# Interface edits in a minibinder against a Streptomyces MazG-domain protein

The target was a Streptomyces protein containing a putative catalytic core domain of the NTP pyrophosphohydrolase MazG. Its site was a helical surface of aliphatic residues and glutamates, flanked by loops.

Target sequence: MTDHPALSPTPDLWTDIEHLWTWLDTHRPLDGPEALLLRILKLSEEVGEVAEAVIGATGQNPRKGSSHTWEDVQAELCDVVITALVVLRTLTPEAREVLTEHVGRVRERSLGGEGTEPRSGRRPSR

Starting 66-residue minibinder: GKYSERANEVALKIVEELINNPGDSLEDVVLKVAKEYNVDDKEVVETFLYLLVYVPFVKIYKELFI

In silico complex, binder last:
């Protein structure tokens, strides 16, 4: 992250994702299908870093104690989201539209009733 | 399944390198080991699929046990 060019101070997430993708395309261009797989593999690494941060935040290794904070977990989750969006942009210049339409379908399913029914003993979501 | 025993050996070598060299980037280690073992395009996909499972484990293992 610290070696990336300075990001524009724009409020638009997709402008920032485009800048990050463009930087990767310029400095680490894809050669062949295995290059795309490496970008997807990076996503798997970021998920592992989320797990690492959770282990540290909950003190699961007694020798280390609380080696991480919940702010560290938030940062790793942000990295997962960013990496996923860059990979999606690698697959399609229409990444924004693809994700927006997909989120709409998920929202429609959830608000259509399935996601509002609580399990026993829990309050329903409002 | 579809995965060769050799692809698993390559993936495990990459895992070993990542554990022993925590400052090295994932991409650099994968490319280095794949070149060293002359992994072809078909084998690289199989190796990649093993790595999807193993790479998160490296991060967990490091924090939990090291």
């Amino acid at each position: 992250m610290t070696d990336h060019p300075a990001l524009s101070p724009t409020p638009d997430l997709w402008t920032d994702i485009e800048h990050l993708w463009t930087w990767l395309d310029t400095h680490r261009p894809l050669d062949g299908p295995e290059a795309l797989l490496l970008r997807i593999l990076k996503l798997s690494e970021e998920v592992g870093e989320v797990a690492e941060a959770v282990i540290g935040a909950t003190g699961q290794n007694p020798r280390k104690g609380s080696s991480h904070t919940w702010e560290d977990v938030q940062a790793e989750l942000c990295d997962v989201v960013i990496t996923a969006l860059v990979v999606l942009r690698t697959l399609t210049p229409e990444a924004r539209e693809v994700l927006t339409e997909h989120v709409g379908r998920v929202r429609e399913r959830s608000l259509g009733g399935e996601g509002t029914e609580p399990r026993s003993g829990r309050r329903p979501s409002r | 399944g579809k995965y060769s025993e050799r692809a698993n050996e390559v993936a495990l070598k990459i895992v070993e390198e990542l554990i022993n060299n925590p400052g090295d980037s994932l991409e650099d280690v994968v490319l280095k080991v794949a070149k060293e073992y002359n992994v072809d395009d078909k084998e690289v996909v199989e190796t990649f699929l093993y790595l999807l499972v193993y790479v998160p484990f490296v991060k967990i293992y490091k924090e939990l046990f090291i």

None of these binders was made or assayed, and all structures and binding effects were computed.

In the starting model, binder helix 3 lay along the site, with F48, L51 and L52 over a nonpolar patch around target L41. Further along, binder K59 formed salt bridges with target E45 and E49, and the binder's C-terminus met the target loop containing N61, R63 and K64. Binder helix 2 covered target L38. Each round edited the best design so far, called the incumbent, and was judged against it.

## Helix 2 and the flanks of the interface

Round 1 combined L26V, E63F and I66V. With these edits engineered in, the binder was predicted to be a looser partner, and they were dropped. No reliable pose emerged. In the incumbent, binder L26 on helix 2 had touched target L41 and E45, binder E63 had formed a salt bridge with target K64 and a hydrogen bond with S67, and terminal I66 had made a backbone hydrogen bond to target R63. Phenylalanine could not replace the glutamate's polar bonds, a plausible but unisolated cost.

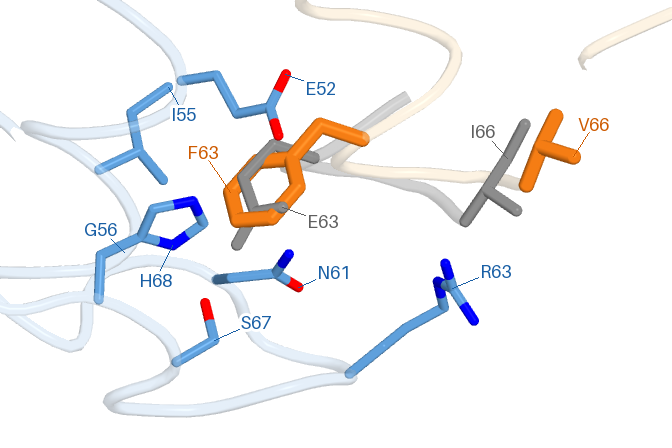
E63F and I66V are shown with old side chains in gray, new ones in orange, and target residues including E52, I55, N61 and R63 in blue. In every panel, a dashed line is a polar contact in that particular model; the text counts only contacts that most of the models share.

Round 2 introduced A34M, L52I and I66Q. Within the binder, these changes increased predicted affinity, and the variant became the incumbent. Binder I52, midway along helix 3, kept the backbone hydrogen bond to target S44 and shifted its packing from target L41 to S44. Q66 preserved the backbone bond to target R63, while position 34 on helix 2 had no persistent target contact before or after. Isoleucine's branching may have fitted better, although no edit could be credited alone.

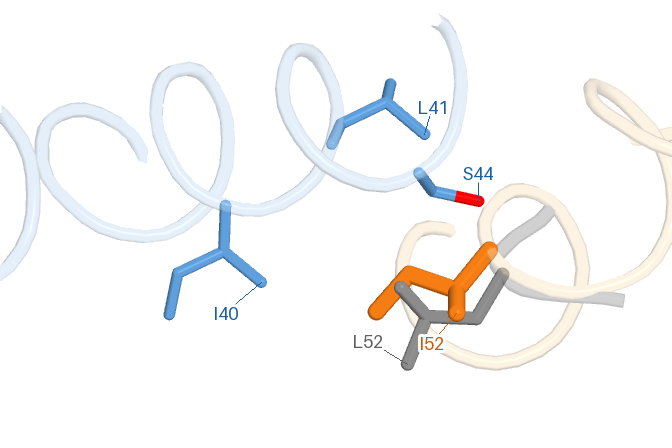
L52I is shown beside target I40, L41 and S44.

Round 3 tested K2P, E27Q and V44R. This variant was predicted to bind better, and all three edits were carried forward. Binder V44 on helix 3 had merely rested against target E34, whereas arginine added a salt bridge. On helix 2, Q27 gave up a salt bridge with target R28 and lay against target L38. Binder loop position 2 still made no steady contact. Pairing with the acidic E34 was a plausible, unproven source of the gain.

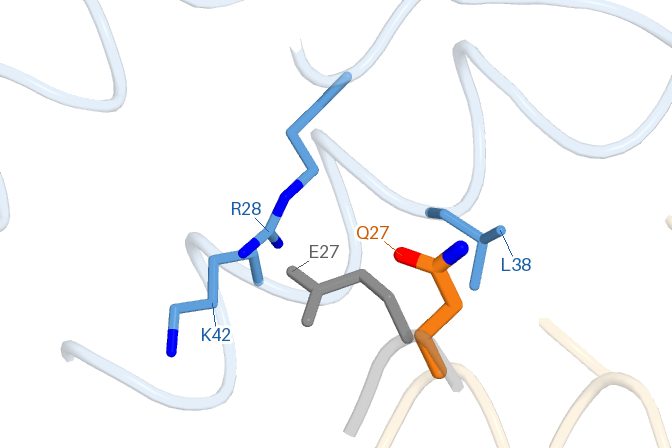
E27Q is shown with target R28, L38 and K42.

## Helix 3 along the target's helical face

Round 4 made the single edit F48N. Per the model, it probably lowered affinity greatly, and the incumbent stood. Binder F48 had nestled among target E34, L37, L38 and L41, while the asparagine variant could not be placed with confidence. A small polar amide was presumably a poor match for this leucine-rich surface.

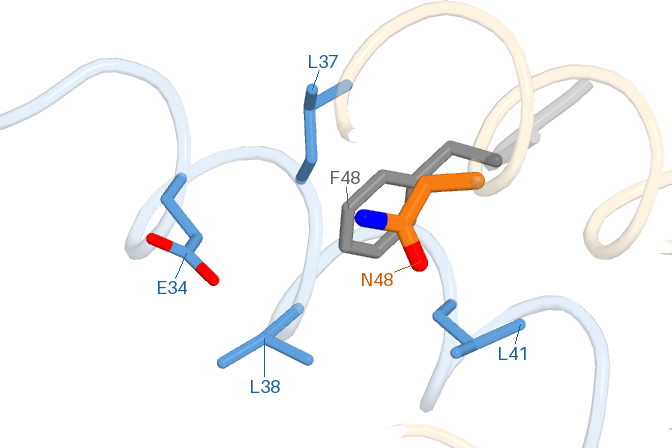
F48N is shown with target E34, L37, L38 and L41.

Round 5 tried F48W. With tryptophan built in, the binder was expected to be a looser partner and was not kept. W48 retained the phenylalanine's contacts, reached target L30 and hydrogen-bonded to target E34. The added contacts brought no net benefit, perhaps because the larger ring fitted the patch less comfortably.

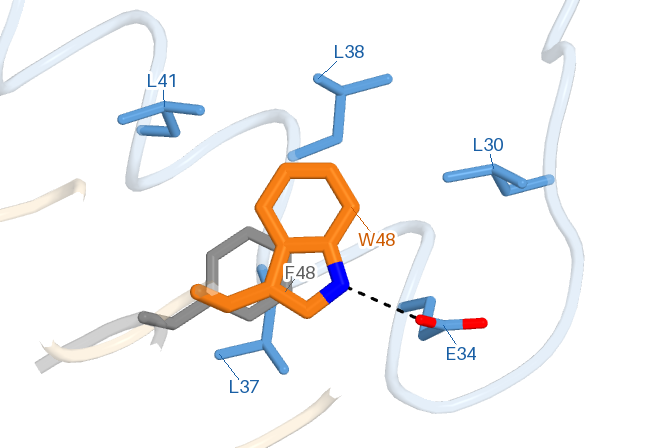
F48W is shown among target L30, E34, L37, L38 and L41.

Round 6 introduced K62E near the end of helix 3. The change left computed affinity about the same and was not adopted. Both residues made a backbone hydrogen bond to target K64, a kind of bond that need not depend on the side chain. The new glutamate lay near the similarly charged target E52, apparently at little cost.

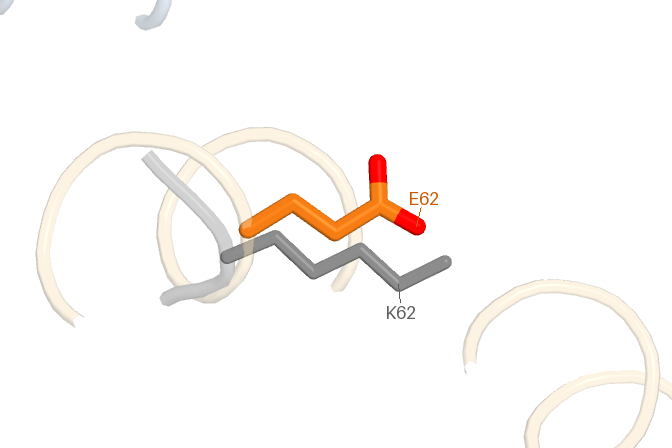
K62E is shown with no target residue near enough to be drawn.

Round 7 tested V55L on helix 3. The variant was predicted to bind worse, so valine stayed. Both side chains touched target L41 and E45, and the contacts did not explain the loss. The space may simply have suited a more compact residue.

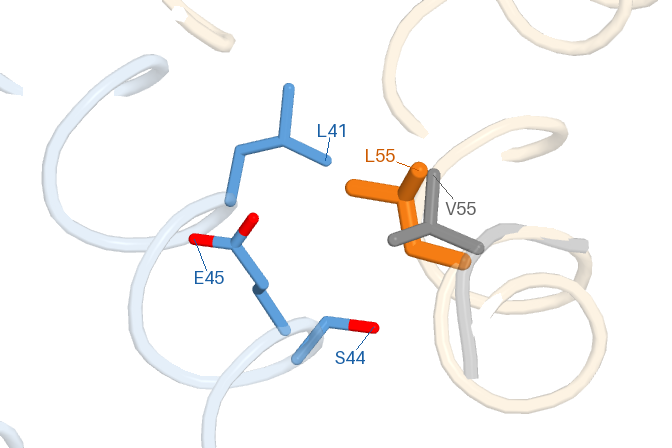
V55L is shown beside target L41, S44 and E45.

Round 8 combined L26V, V55K and L64H. According to the model, they probably cut affinity sharply, and they were discarded. No dependable pose was obtained. Binder L26 and V55 had both covered target L41 and E45, and binder L64 had covered target I55. Shortening one nonpolar side chain and making the others charged or polar may have weakened several packing sites at once.

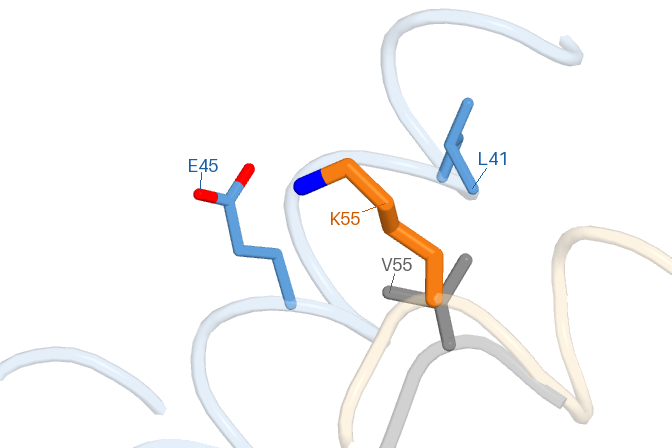
V55K is shown with target L41 and E45.

Round 9 brought together L26R, F48Y and L51P. With these installed, the binder was modelled as a far looser partner, and the incumbent remained. Binder R26 gained a salt bridge to target E45 and Y48 a hydrogen bond to target E34, but both left target L41, which P51 now only grazed. Binder K59 also lost its salt bridge to target E45. Proline may have distorted helix 3, though its effect could not be separated from the others.

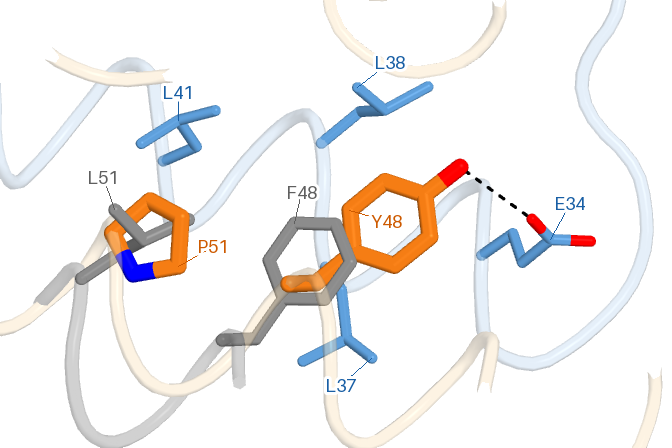
F48Y and L51P are shown with target E34, L37, L38 and L41.

Round 10 made the edit F48A. This change greatly decreased predicted affinity and was rejected. The model found no convincing placement for the variant. A methyl group probably could not fill the space that phenylalanine had occupied against target L37, L38 and L41, suggesting that the position needed some bulk as well as nonpolar character.

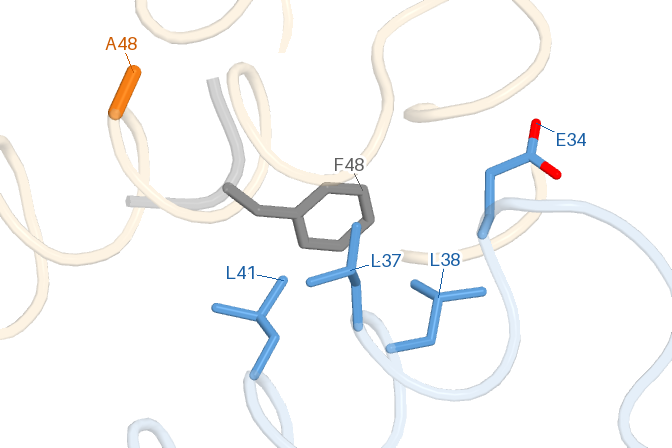
F48A is shown laid onto the earlier design's pose, with target E34, L37, L38 and L41.

## The C-terminal contacts

Round 11 tested I60W. The variant was computed to bind about as well as the incumbent, which was retained. Binder I60, late in helix 3, had touched target A51 and I55. Tryptophan kept only I55, while binder L64 gained contact with target Q60. These differences may have offset one another.

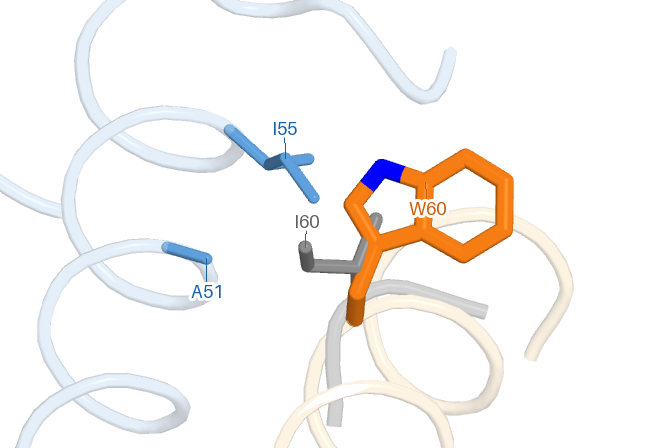
I60W is shown beside target A51 and I55.

Round 12 combined I52L, L64V and Q66F. Per the model, they probably lowered affinity by a large margin, and none was kept. Binder L52 retained its backbone bond to target S44 but no longer packed against it. V64 only brushed target I55 and N61, where leucine had supplied packing and a backbone hydrogen bond. Binder position 66 made marginal contact either way. The shorter side chain at 64 may have loosened this end, but the reversion at 52 could also have contributed.

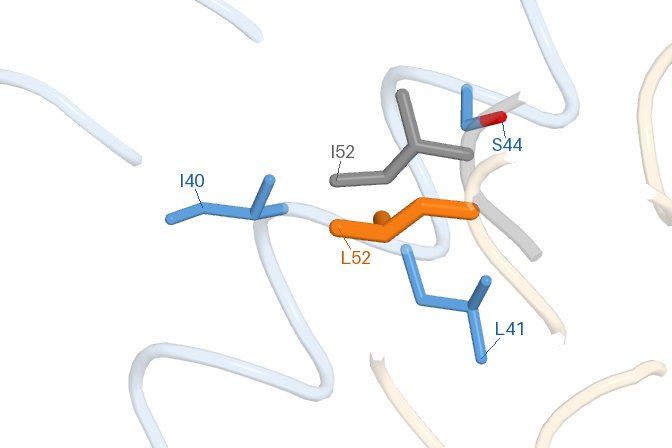
I52L is shown with target I40, L41 and S44.

## The two ends of helix 3 and the patch between them

Round 13 introduced V45I early in helix 3. With this edit engineered in, the binder was predicted to be a tighter partner and became the incumbent. Valine had scarcely reached target L37, whereas isoleucine packed against it, so the extra carbon probably closed a nonpolar gap. Binder E63 also gained a backbone hydrogen bond to target K64.

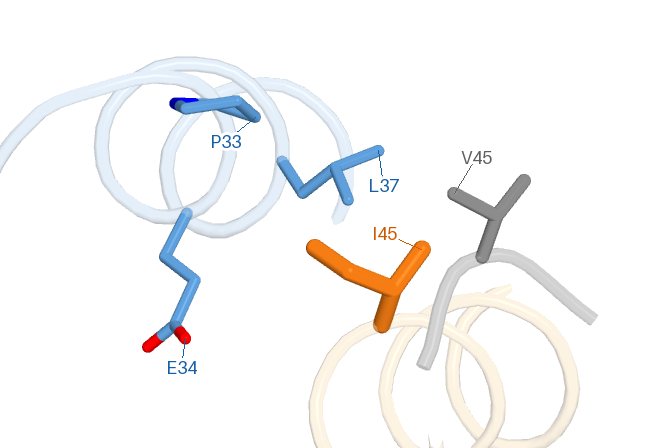
V45I is shown beside target P33, E34 and L37.

Round 14 combined I52Q, E63R and L64M. These changes steeply decreased modelled affinity and were dropped. The variant's pose was too uncertain to interpret. Glutamine put a polar group where binder I52 had met target I40 and L41, arginine reversed the charge that had paired with target K64, and methionine replaced the leucine on target I55. Any of these could have mattered.

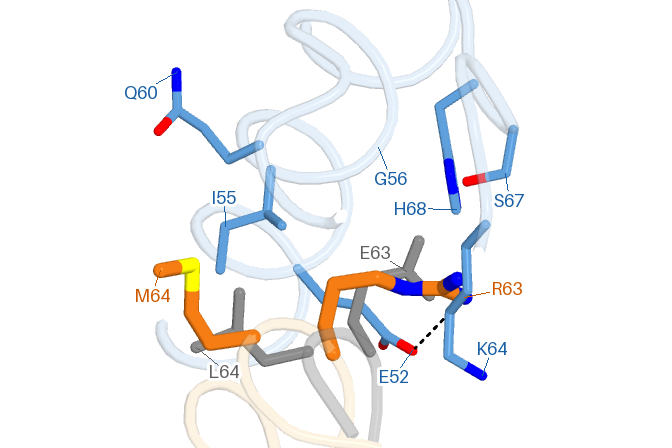
E63R and L64M are shown with target residues including E52, I55, K64 and S67.

Round 15 tested F48L. The variant was predicted to bind better and replaced the incumbent. Phenylalanine had by then contacted target L30, E34, L37, L38 and L41. Leucine touched only E34 and L37, while binder I45 gained contact with target E34. The smaller footprint did not itself explain the gain. Taken with the asparagine, alanine and tryptophan results, it suggested that a medium-sized nonpolar side chain fitted best.

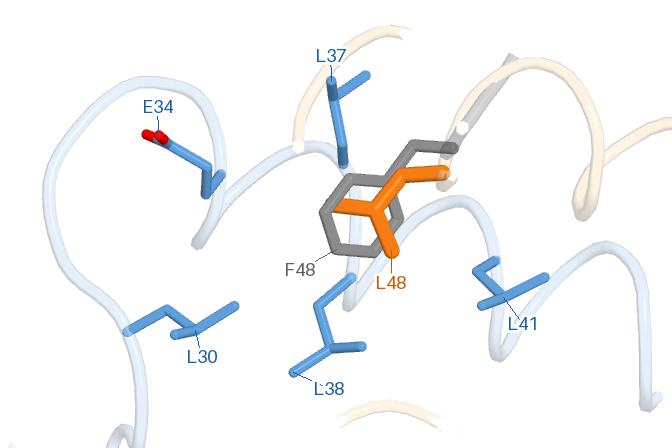
F48L is shown among target L30, E34, L37, L38 and L41.

Round 16 introduced L51P, E63A and L64E. In the model, they probably reduced affinity severely, and the incumbent stood. Binder A63 lost the salt bridge to target K64 and the hydrogen bond to S67, while E64 lost the backbone bond to target N61 and set a charge against target I55. Binder P51 still touched target L41, but the salt bridge from binder R44 to target E34 disappeared. These losses were consistent with a disturbed helix and a weakened hold on the loop.

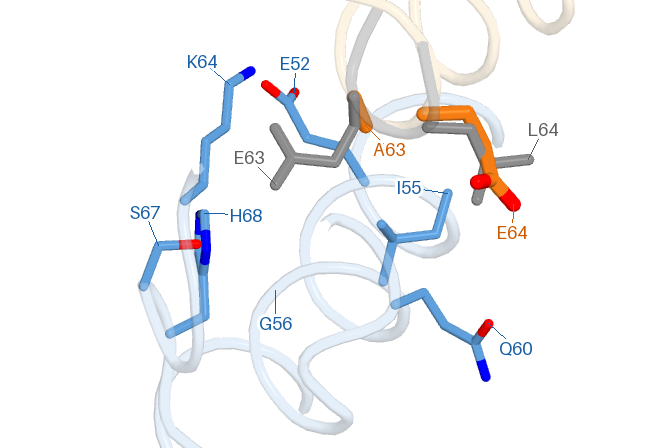
E63A and L64E are shown with target residues including E52, I55, K64 and S67.

Round 17 made the edit D41S early in helix 3. With serine in place, the binder was expected to be a tighter partner, and the edit was kept. Aspartate had held a negative charge close to target E34, whereas serine hydrogen-bonded to that residue. The gain probably came from exchanging repulsion for a favorable polar contact.

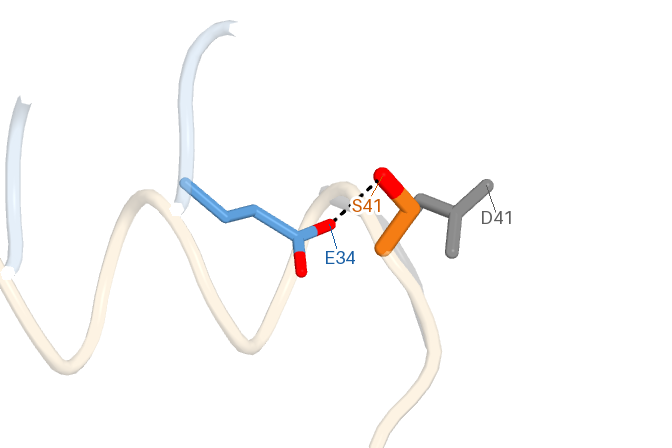
D41S is shown beside target E34.

## The interface as a whole

The best design came from round 17 and was predicted to bind far better than the start. It carried K2P, E27Q, A34M, D41S, V44R, V45I, F48L, L52I and I66Q.

Final sequence: GPYSERANEVALKIVEELINNPGDSLQDVVLKVMKEYNVDSKERIETLLYLIVYVPFVKIYKELFQ

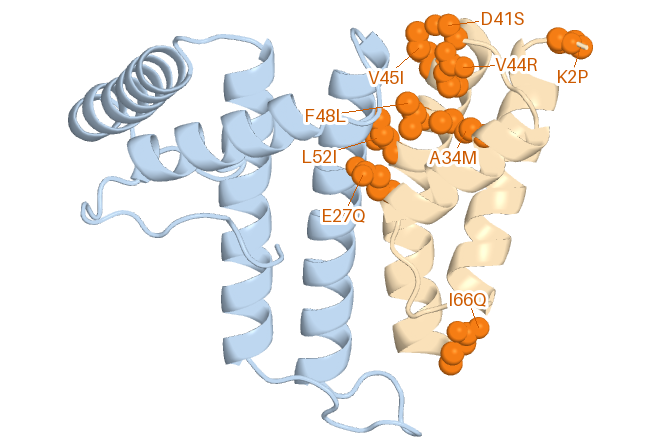
The final complex is shown with the target in pale blue, the binder in pale orange, and side chains that differ from the start as orange spheres.

The predictions favored an aliphatic face on binder helix 3: I45 and L48 against target L37, then L51, I52 and a compact V55 against target L41, supported by L26 from helix 2. Binder I60 and L64 extended this face to target I55. Fit appeared to matter more than bulk, most clearly at position 48, although position 60 tolerated tryptophan.

Around that face, they favored complementary polar groups. Target E34 was best met by a neutral hydrogen-bond donor at binder position 41, with R44 supplying a salt bridge. Binder K59 paired with target E45 and E49, and binder E63 with target K64 and S67, although none of these charged binder residues was tested alone.

The predictions disfavored an acid at binder position 41, a tiny, polar or oversized residue at 48, and leucine at 55. With less certainty, because the edits came in groups, they also argued against proline within helix 3, removal of the glutamate at 63, and shorter or polar replacements for L26, I52 and L64.